The target is the crossover junction endodeoxyribonuclease RuvC from Chloroflexota.

Target sequence: MDIDNLNTVSSNNYRILGVDPGTYKMGVGIIEKDGTDITFNHSEVIEAGKLVLPNRLKLIYNRLTEVIKDFRPKEIAIEQPYVAKNVKAAMAIGNAQAIAMLAAAEFSIPVSSYPPMTVKQSVTDYGASSKEQVKSMVEIILNIQNDLLSYDASDALAVAICHANQMDVISFIGDN

Starting minibinder: RRLRVERVRRGGERFYRIRTRDVEGLFPENSTIVRALLRYRRRNRDDDDDDERFFLRLLEVARR

Folding the sequences together gives this model.
């Protein structure tokens, strides 16, 4: 038995922070992973909606760094911007994603990013997914009582679940 | 057992066959439905009736 590997594997709560980017509202969701088990830890929505864009970004960055300090996630997963008809909306989401990446880099936390379709498929298994369907699956998977999550929070938790599922795929291939 | 889970191979790939009294489904190895069910079973080993209800609830939500 390799002593170093045993000690590394046996230690701590492994938290994944998921981000649903936006400059008016940013969803934040945290799960804990223990092997293939995942459990709910925290969720919130950072609301910056009445501020001009630079101040919205500042508020989001400051709150995100507070969350990172408080919960000490091992990894951060971010939903990639969706290419939309409205270029300004797409750019705003990209700015929010960049702020989340900057916050993660401040604490040397690795970042993974996922396309919206990948996140939805990872949570629901089936084709087109409504917001209601994603939220319901997140609630069932994490054993959260109905109607406790906003859509922004459930979307952020979905990103974290997606990352946890991807970690299981990599581990399975290695164990083969 | 009221809910049965079996691993099967088909065309070189691995699947899970899940059977209840009234429903049978074949799921890819990476299915979120299967992952959620297996997590639930590990936490609730002594409660076979709840496994079936949990699975059927997952199917209802996922199949829209």
């Amino acid at each position: 038995m390799d002593i170093d590997n045993l000690n590394t594997v046996s230690s701590n709560n492994y938290r994944i922070l998921g981000v649903d980017p936006g400059t008016y509202k940013m969803g934040v969701g945290i799960i804990e992973k223990d092997g293939t088990d995942i459990t709910f830890n925290h969720s919130e929505v950072i609301e910056a909606g009445k501020l001009v864009l630079p101040n919205r970004l500042k508020l989001i960055y400051n709150r995100l760094t507070e969350v990172i300090k408080d919960f000490r996630p091992k990894e951060i997963a971010i939903e990639q911007p969706y290419v939309a008809k409205n270029v300004k909306a797409a750019m705003a989401i990209g700015n929010a994603q960049a702020i989340a990446m900057l916050a993660a880099a401040e604490f040397s936390i690795p970042v993974s990013s996922y396309p919206p379709m990948t996140v939805k498929q990872s949570v629901t298994d089936y084709g087109a997914s409504s917001k209601e369907q994603v939220k319901s699956m997140v609630e069932i998977i994490l054993n959260i009582q109905n109607d406790l999550l906003s859509y922004d929070a459930s979307d952020a938790l979905a990103v974290a679940i997606c990352h946890a599922n991807q970690m299981d795929v990599i581990s399975f291939i290695g164990d083969n | 057992r009221r809910l049965r889970v079996e691993r099967v191979r088909r065309g070189g790939e691995r699947f899970y066959r899940i059977r209840t009294r009234d429903v049978e489904g074949l799921f890819p190895e990476n299915s979120t439905i299967v992952r959620a069910l297996l997590r639930y079973r590990r936490r609730n080993r002594d409660d076979d009736d709840d496994d079936e209800r949990f699975f059927l609830r997952l199917l209802e939500v996922a199949r829209r």

All structures and binding effects here are computed rather than measured, and may be mistaken.

## Step 1: Positions 32 and 64

With Thr32→Ala and Arg64→Gln, the binder scores far above the starting design. In its first helix, Thr32 hydrogen-bonded to the target's Ser122 backbone. Alanine gives that up but still rests against target Val123 and Thr124 and keeps a backbone hydrogen bond to Asp125. The binder's last residue, now glutamine, only grazes target Gln133. Lost contacts do not explain the gain, though a smaller residue 32 may sit more comfortably. This design becomes the template for further changes.

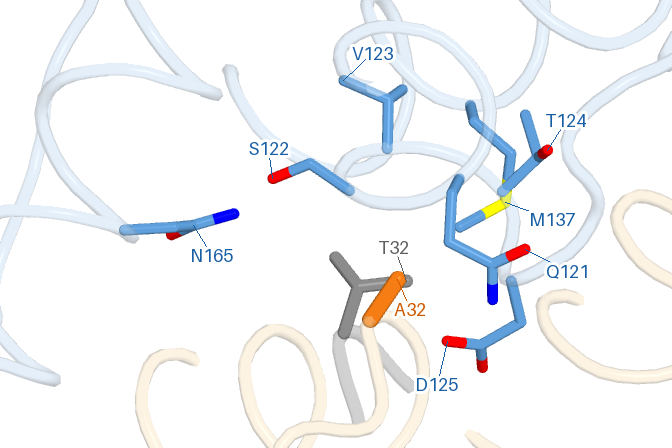
Thr32→Ala near target Ser122 to Asp125, with the old side chain gray, the new one orange and target residues blue. These views use one predicted model apiece and draw its polar contacts as dashes; some don't hold up in repeat predictions, and the text doesn't count them.

## Step 2: Positions 31 and 35

Ser31→Asp with Arg35→Lys is predicted to weaken binding greatly, leaving no reliable binding arrangement. In the template, the binder's loop residue Ser31 hydrogen-bonds to target Asp125, and its Arg35 lies against target Asn165. Placing one aspartate beside another plausibly causes repulsion.

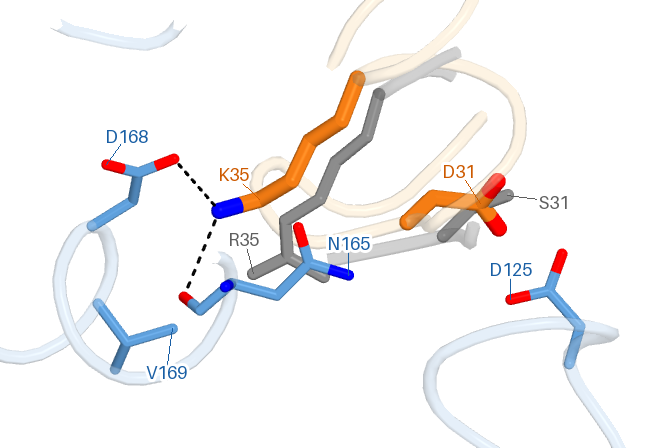
Ser31→Asp and Arg35→Lys, with target Asp125 and Asn165.

## Step 3: Positions 35 and 61

Together, Arg35→Lys and Val61→Ala are predicted to be neutral, and the template stands. Lysine still meets target Asn165. In the binder's second helix, Ala61 keeps target Ser136 and Met137 but loses Ile140, while the backbone of its neighbor Ala62 gains a hydrogen bond to target Gln133. Since lysine is tolerated here, suspicion for step 2 falls on the binder's Asp31.

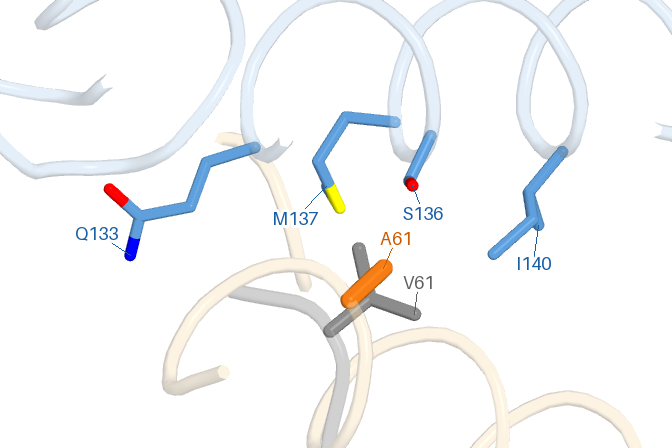
Val61→Ala beside target Ser136, Met137 and Ile140.

## Step 4: Positions 32 and 33

The design carrying Ala32→Ser and Ile33→Val ranks worse than the template. Serine adds a hydrogen bond to the target's Val123 backbone, and valine preserves the binder's backbone bond to target Asp125. No lost contact explains the decline, although burying a hydroxyl may cost more than its bond repays.

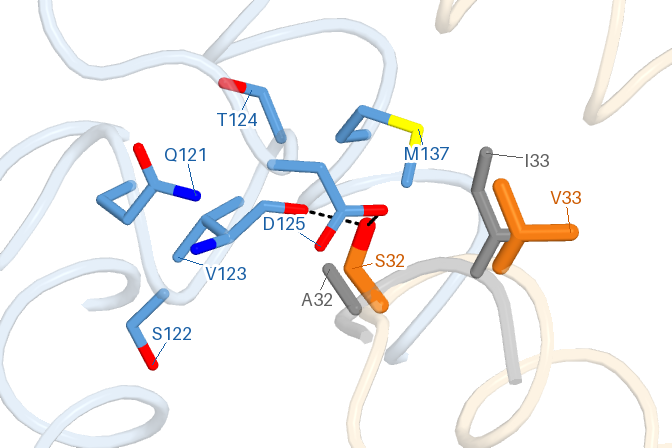
Ala32→Ser and Ile33→Val beside target Val123, Thr124 and Asp125.

## Step 5: Positions 39 and 57

Arg39→Val plus Arg57→Asn is far inferior by the score, and its placement is uncertain. From the first helix, the binder's Arg39 contacts target Ile38, hydrogen-bonds to Asn165 and the Thr36 backbone, and forms a salt bridge with Asp168. Valine has neither the reach nor the charge for this. Shortening binder residue 57 may also sacrifice its contact with target Ile140.

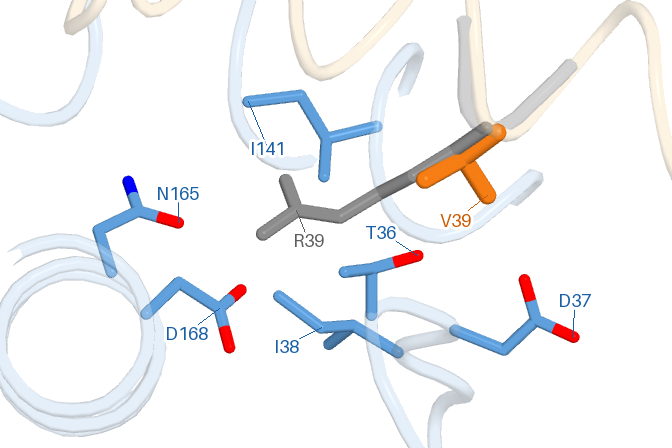
Arg39→Val among target Thr36, Ile38, Asn165 and Asp168.

## Step 6: Positions 31 and 43

Ser31→Arg and Arg43→Met give a design that scores far below the template and cannot be placed reliably. Arginine could complement target Asp125 in charge but may be too bulky to replace serine. Methionine cannot donate the hydrogen bond that the binder's Arg43 makes to the target's Ile38 backbone.

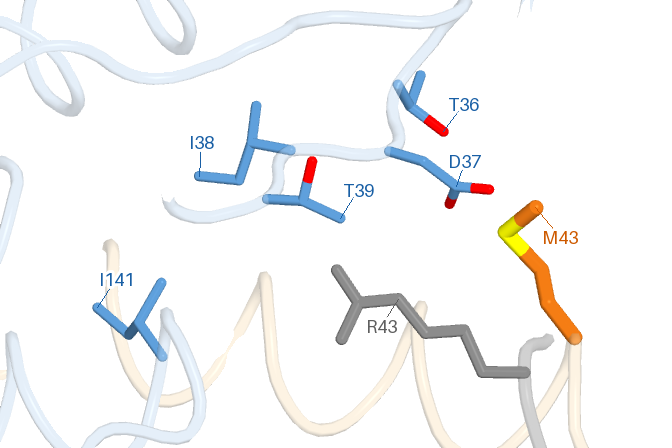
Arg43→Met near target Asp37 and Ile38, with the variant laid onto the template's pose.

## Step 7: Positions 14 and 36

The pair Arg14→Thr and Ala36→Tyr is predicted to be strongly deleterious, with no dependable model of the complex. Arg14, on a binder strand, has no consistent target contact, while the binder's Ala36 just brushes target Ile141. A large ring may not fit there, though an effect of threonine on the fold cannot be excluded.

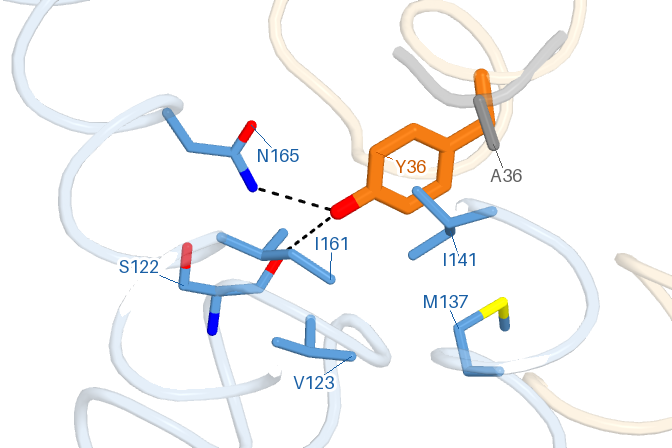
Ala36→Tyr near target Met137, Ile141 and Ile161.

## Step 8: Positions 35 and 58

Combining Arg35→Lys with Leu58→Ile ranks worse than the template. The contacts do not show why: lysine still touches target Asn165, and isoleucine still meets target Met137 and Ile140. Given step 3, isoleucine is the likelier cause, perhaps because branching near the backbone suits this helical position less well.

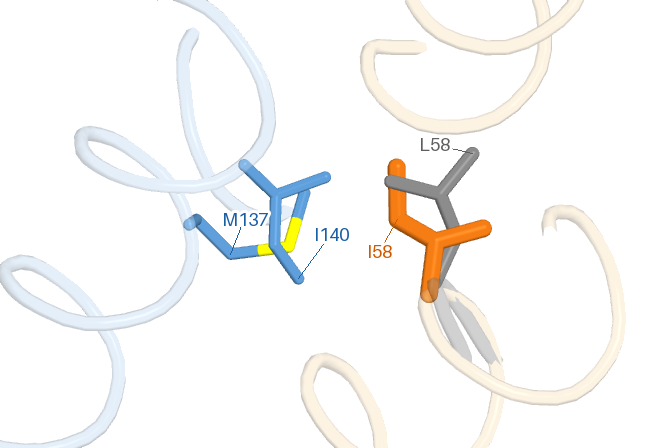
Leu58→Ile against target Met137 and Ile140.

## Step 9: Positions 39 and 54

A large weakening of binding is predicted for Arg39→Pro with Phe54→Leu, and the binder's position becomes uncertain. Proline cannot reproduce arginine's polar bonds, including the salt bridge to target Asp168, and may distort the first helix. Leucine also replaces the ring that the second helix lays against target Ile140.

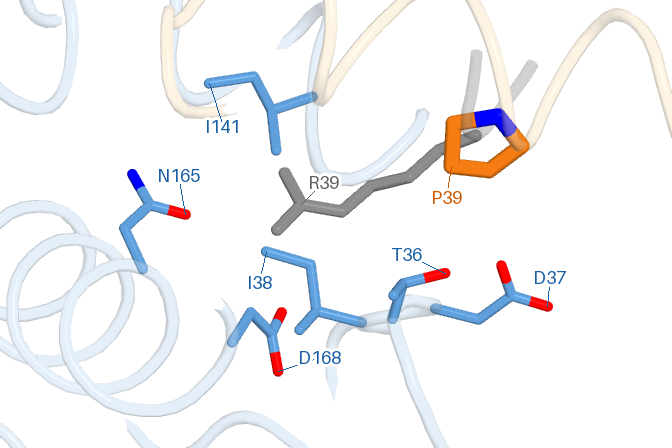
Arg39→Pro near target Thr36, Asn165 and Asp168.

## Step 10: Positions 32 and 35

Ala32→Ile alongside Arg35→Phe scores far below the template, with no trustworthy placement. Isoleucine may crowd target Val123 and Thr124, where alanine fits closely. Phenylalanine puts a rigid, nonpolar ring by the polar target Asn165. Either could be responsible.

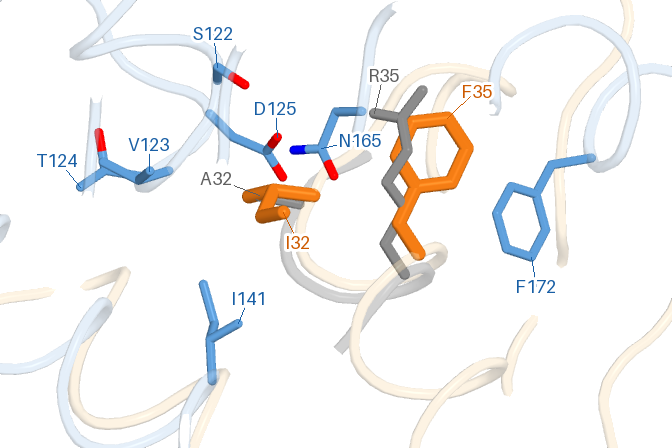
Ala32→Ile and Arg35→Phe, with target Val123, Thr124 and Asn165.

## Step 11: Positions 35 and 39

With Arg35→Gln and Arg39→Ile, the design ranks far worse and the complex is poorly defined. Both positive charges beside target Asn165 disappear, along with the partner for target Asp168. Every replacement of the binder's Arg39 so far accompanies a large drop, suggesting that its network matters, though none is tested alone.

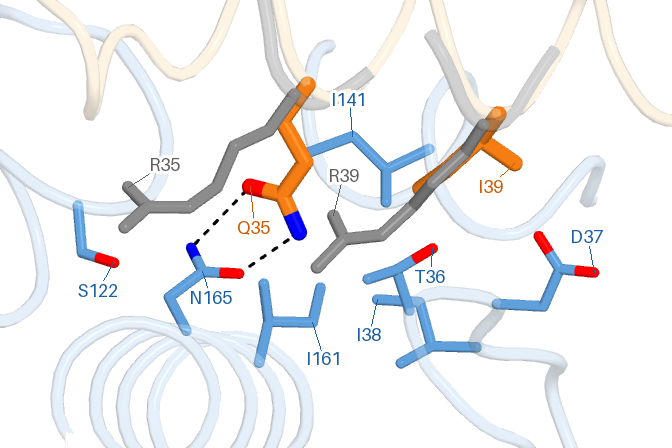
Arg35→Gln and Arg39→Ile near target Thr36, Ile38 and Asn165.

## Step 12: Positions 61 and 62

Val61→Ala with Ala62→His is superior by the score and becomes the template. The binder's Ala62 touched only target Met137. Histidine reaches the target's loop at Asp125 and Tyr126, hydrogen-bonding to Asp125 and the Thr124 backbone, while its own backbone bonds to target Gln133. The binder's Ala61 retains just target Ser136. Because that alanine brought no gain in step 3, the polar histidine ring probably supplies the benefit.

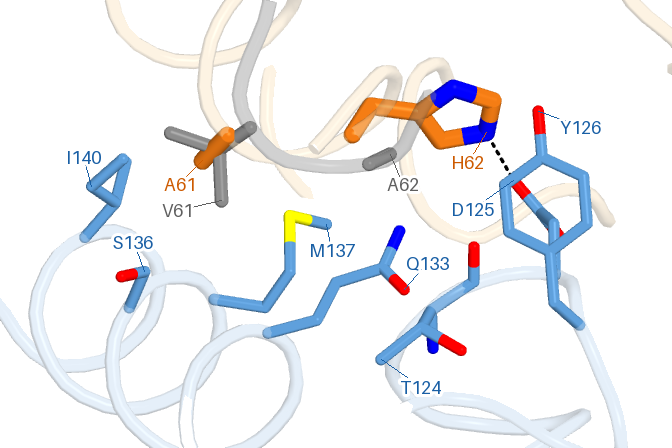
Val61→Ala and Ala62→His, with target Thr124, Asp125, Tyr126 and Ser136.

## Step 13: Positions 35 and 64

Arg35→Thr and Gln64→Asn are together predicted to be deleterious. In the current template, the binder's Arg35 hydrogen-bonds to both the side chain and backbone of target Asn165, which the short threonine hardly reaches. Binder residue 64 skims target Ser130 and Gln133 either way, so lost reach at 35 is the likelier explanation.

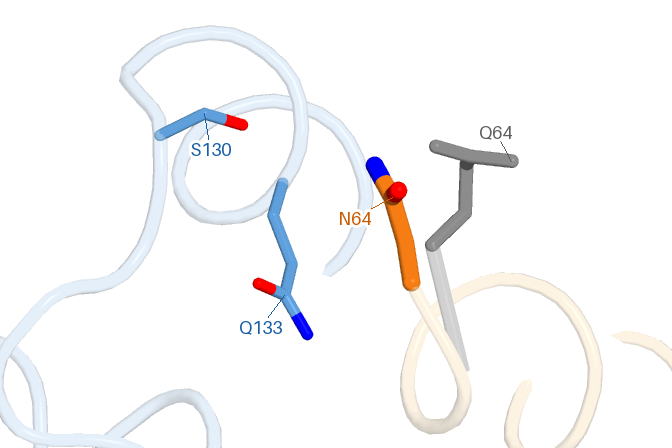
Gln64→Asn near target Ser130 and Gln133.

## Step 14: Positions 31 and 58

The variant with Ser31→Ala and Leu58→Tyr is far inferior by the score and lacks a credible binding arrangement. The binder's Ser31 now makes only a glancing contact with target Asp125, whereas its Leu58 nestles against target Met137 and Ile140. Tyrosine may be too large for that spot, although losing serine could also disturb the binder's loop.

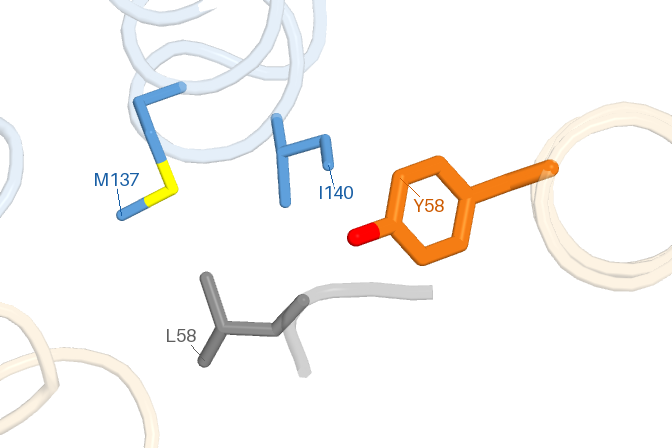
Leu58→Tyr beside target Met137 and Ile140, with the variant laid onto the template's pose.

## Step 15: Positions 32 and 62

Ala32→Thr with His62→Ser is predicted to weaken binding substantially. Threonine hydrogen-bonds to target Asp125 and the Ser122 backbone but loses contact with Thr124. Serine touches only target Met137, forfeiting histidine's network, and the binder's Arg43 loses its bond to target Ile38. As in step 4, extra hydrogen bonds at binder position 32 do not ensure a gain.

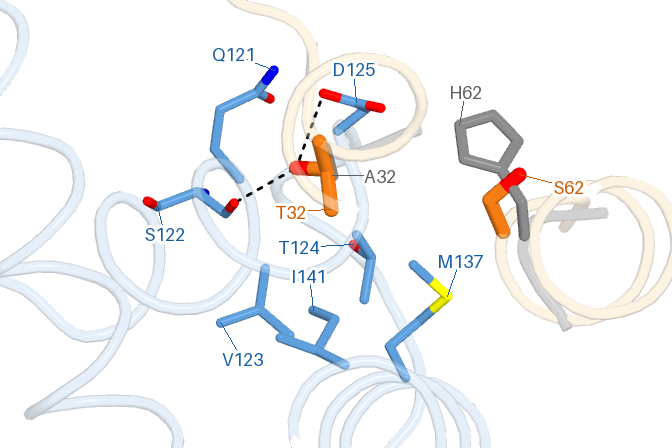
Ala32→Thr and His62→Ser, with target Ser122, Thr124, Asp125 and Met137.

## Step 16: Positions 33 and 54

Ile33→Val with Phe54→Tyr scores above the template, and both changes are kept. Binder residue 33 only brushes target Asp125 before and after. Tyrosine preserves the ring's contact with target Ile140 and adds a hydrogen bond to its backbone. That hydroxyl is the likely source of the gain, though it is not tested alone.

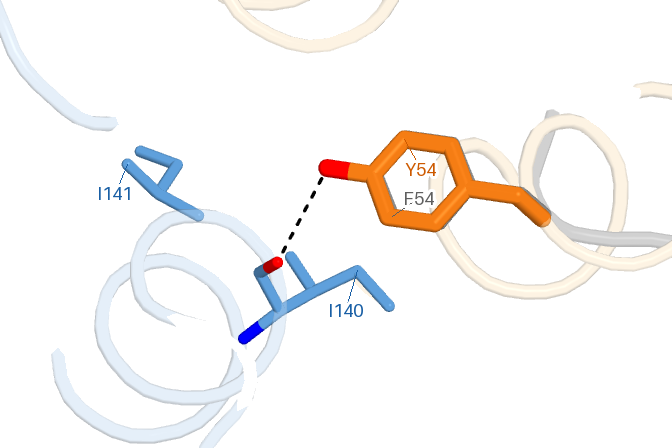
Phe54→Tyr beside target Ile140 and Ile141.

## What the predictions favor

The design from step 16 is the best overall, ranking far better than the start with a confidently modelled interface.

Final sequence: RRLRVERVRRGGERFYRIRTRDVEGLFPENSAVVRALLRYRRRNRDDDDDDERYFLRLLEAHRQ

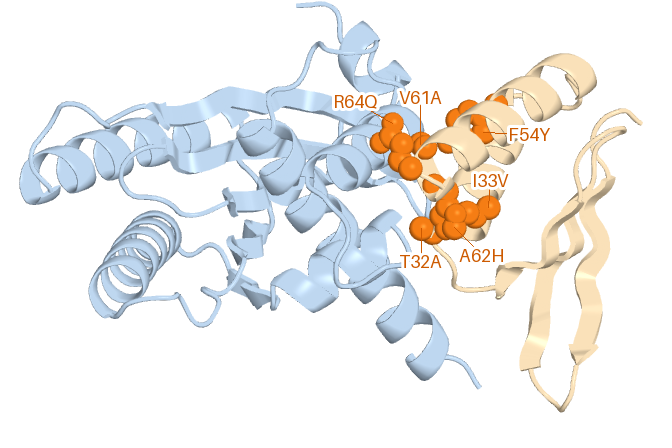
The final complex, with the target pale blue, the binder pale orange and side chains that differ from the start as orange spheres.

In the binder's first helix, the predictions favor a small alanine at 32 against target Val123 and Thr124, and a long, positive side chain at 35 beside target Asn165. They favor keeping Arg39, which links target Thr36, Asn165 and Asp168. The binder's Arg42, never varied, adds a salt bridge to target Asp37.

In the second helix, they favor leucine at 58 on the target's nonpolar Met137 and Ile140, tyrosine at 54 bonding to the Ile140 backbone, and histidine at 62 reaching target Thr124 to Tyr126. Alanine suffices at binder position 61.

Because all changes come in pairs, the cautions are inferences. The predictions argue against replacing the binder's Ser31, enlarging residue 32, placing large rings at 35, 36 or 58, and giving up the arginine at 39.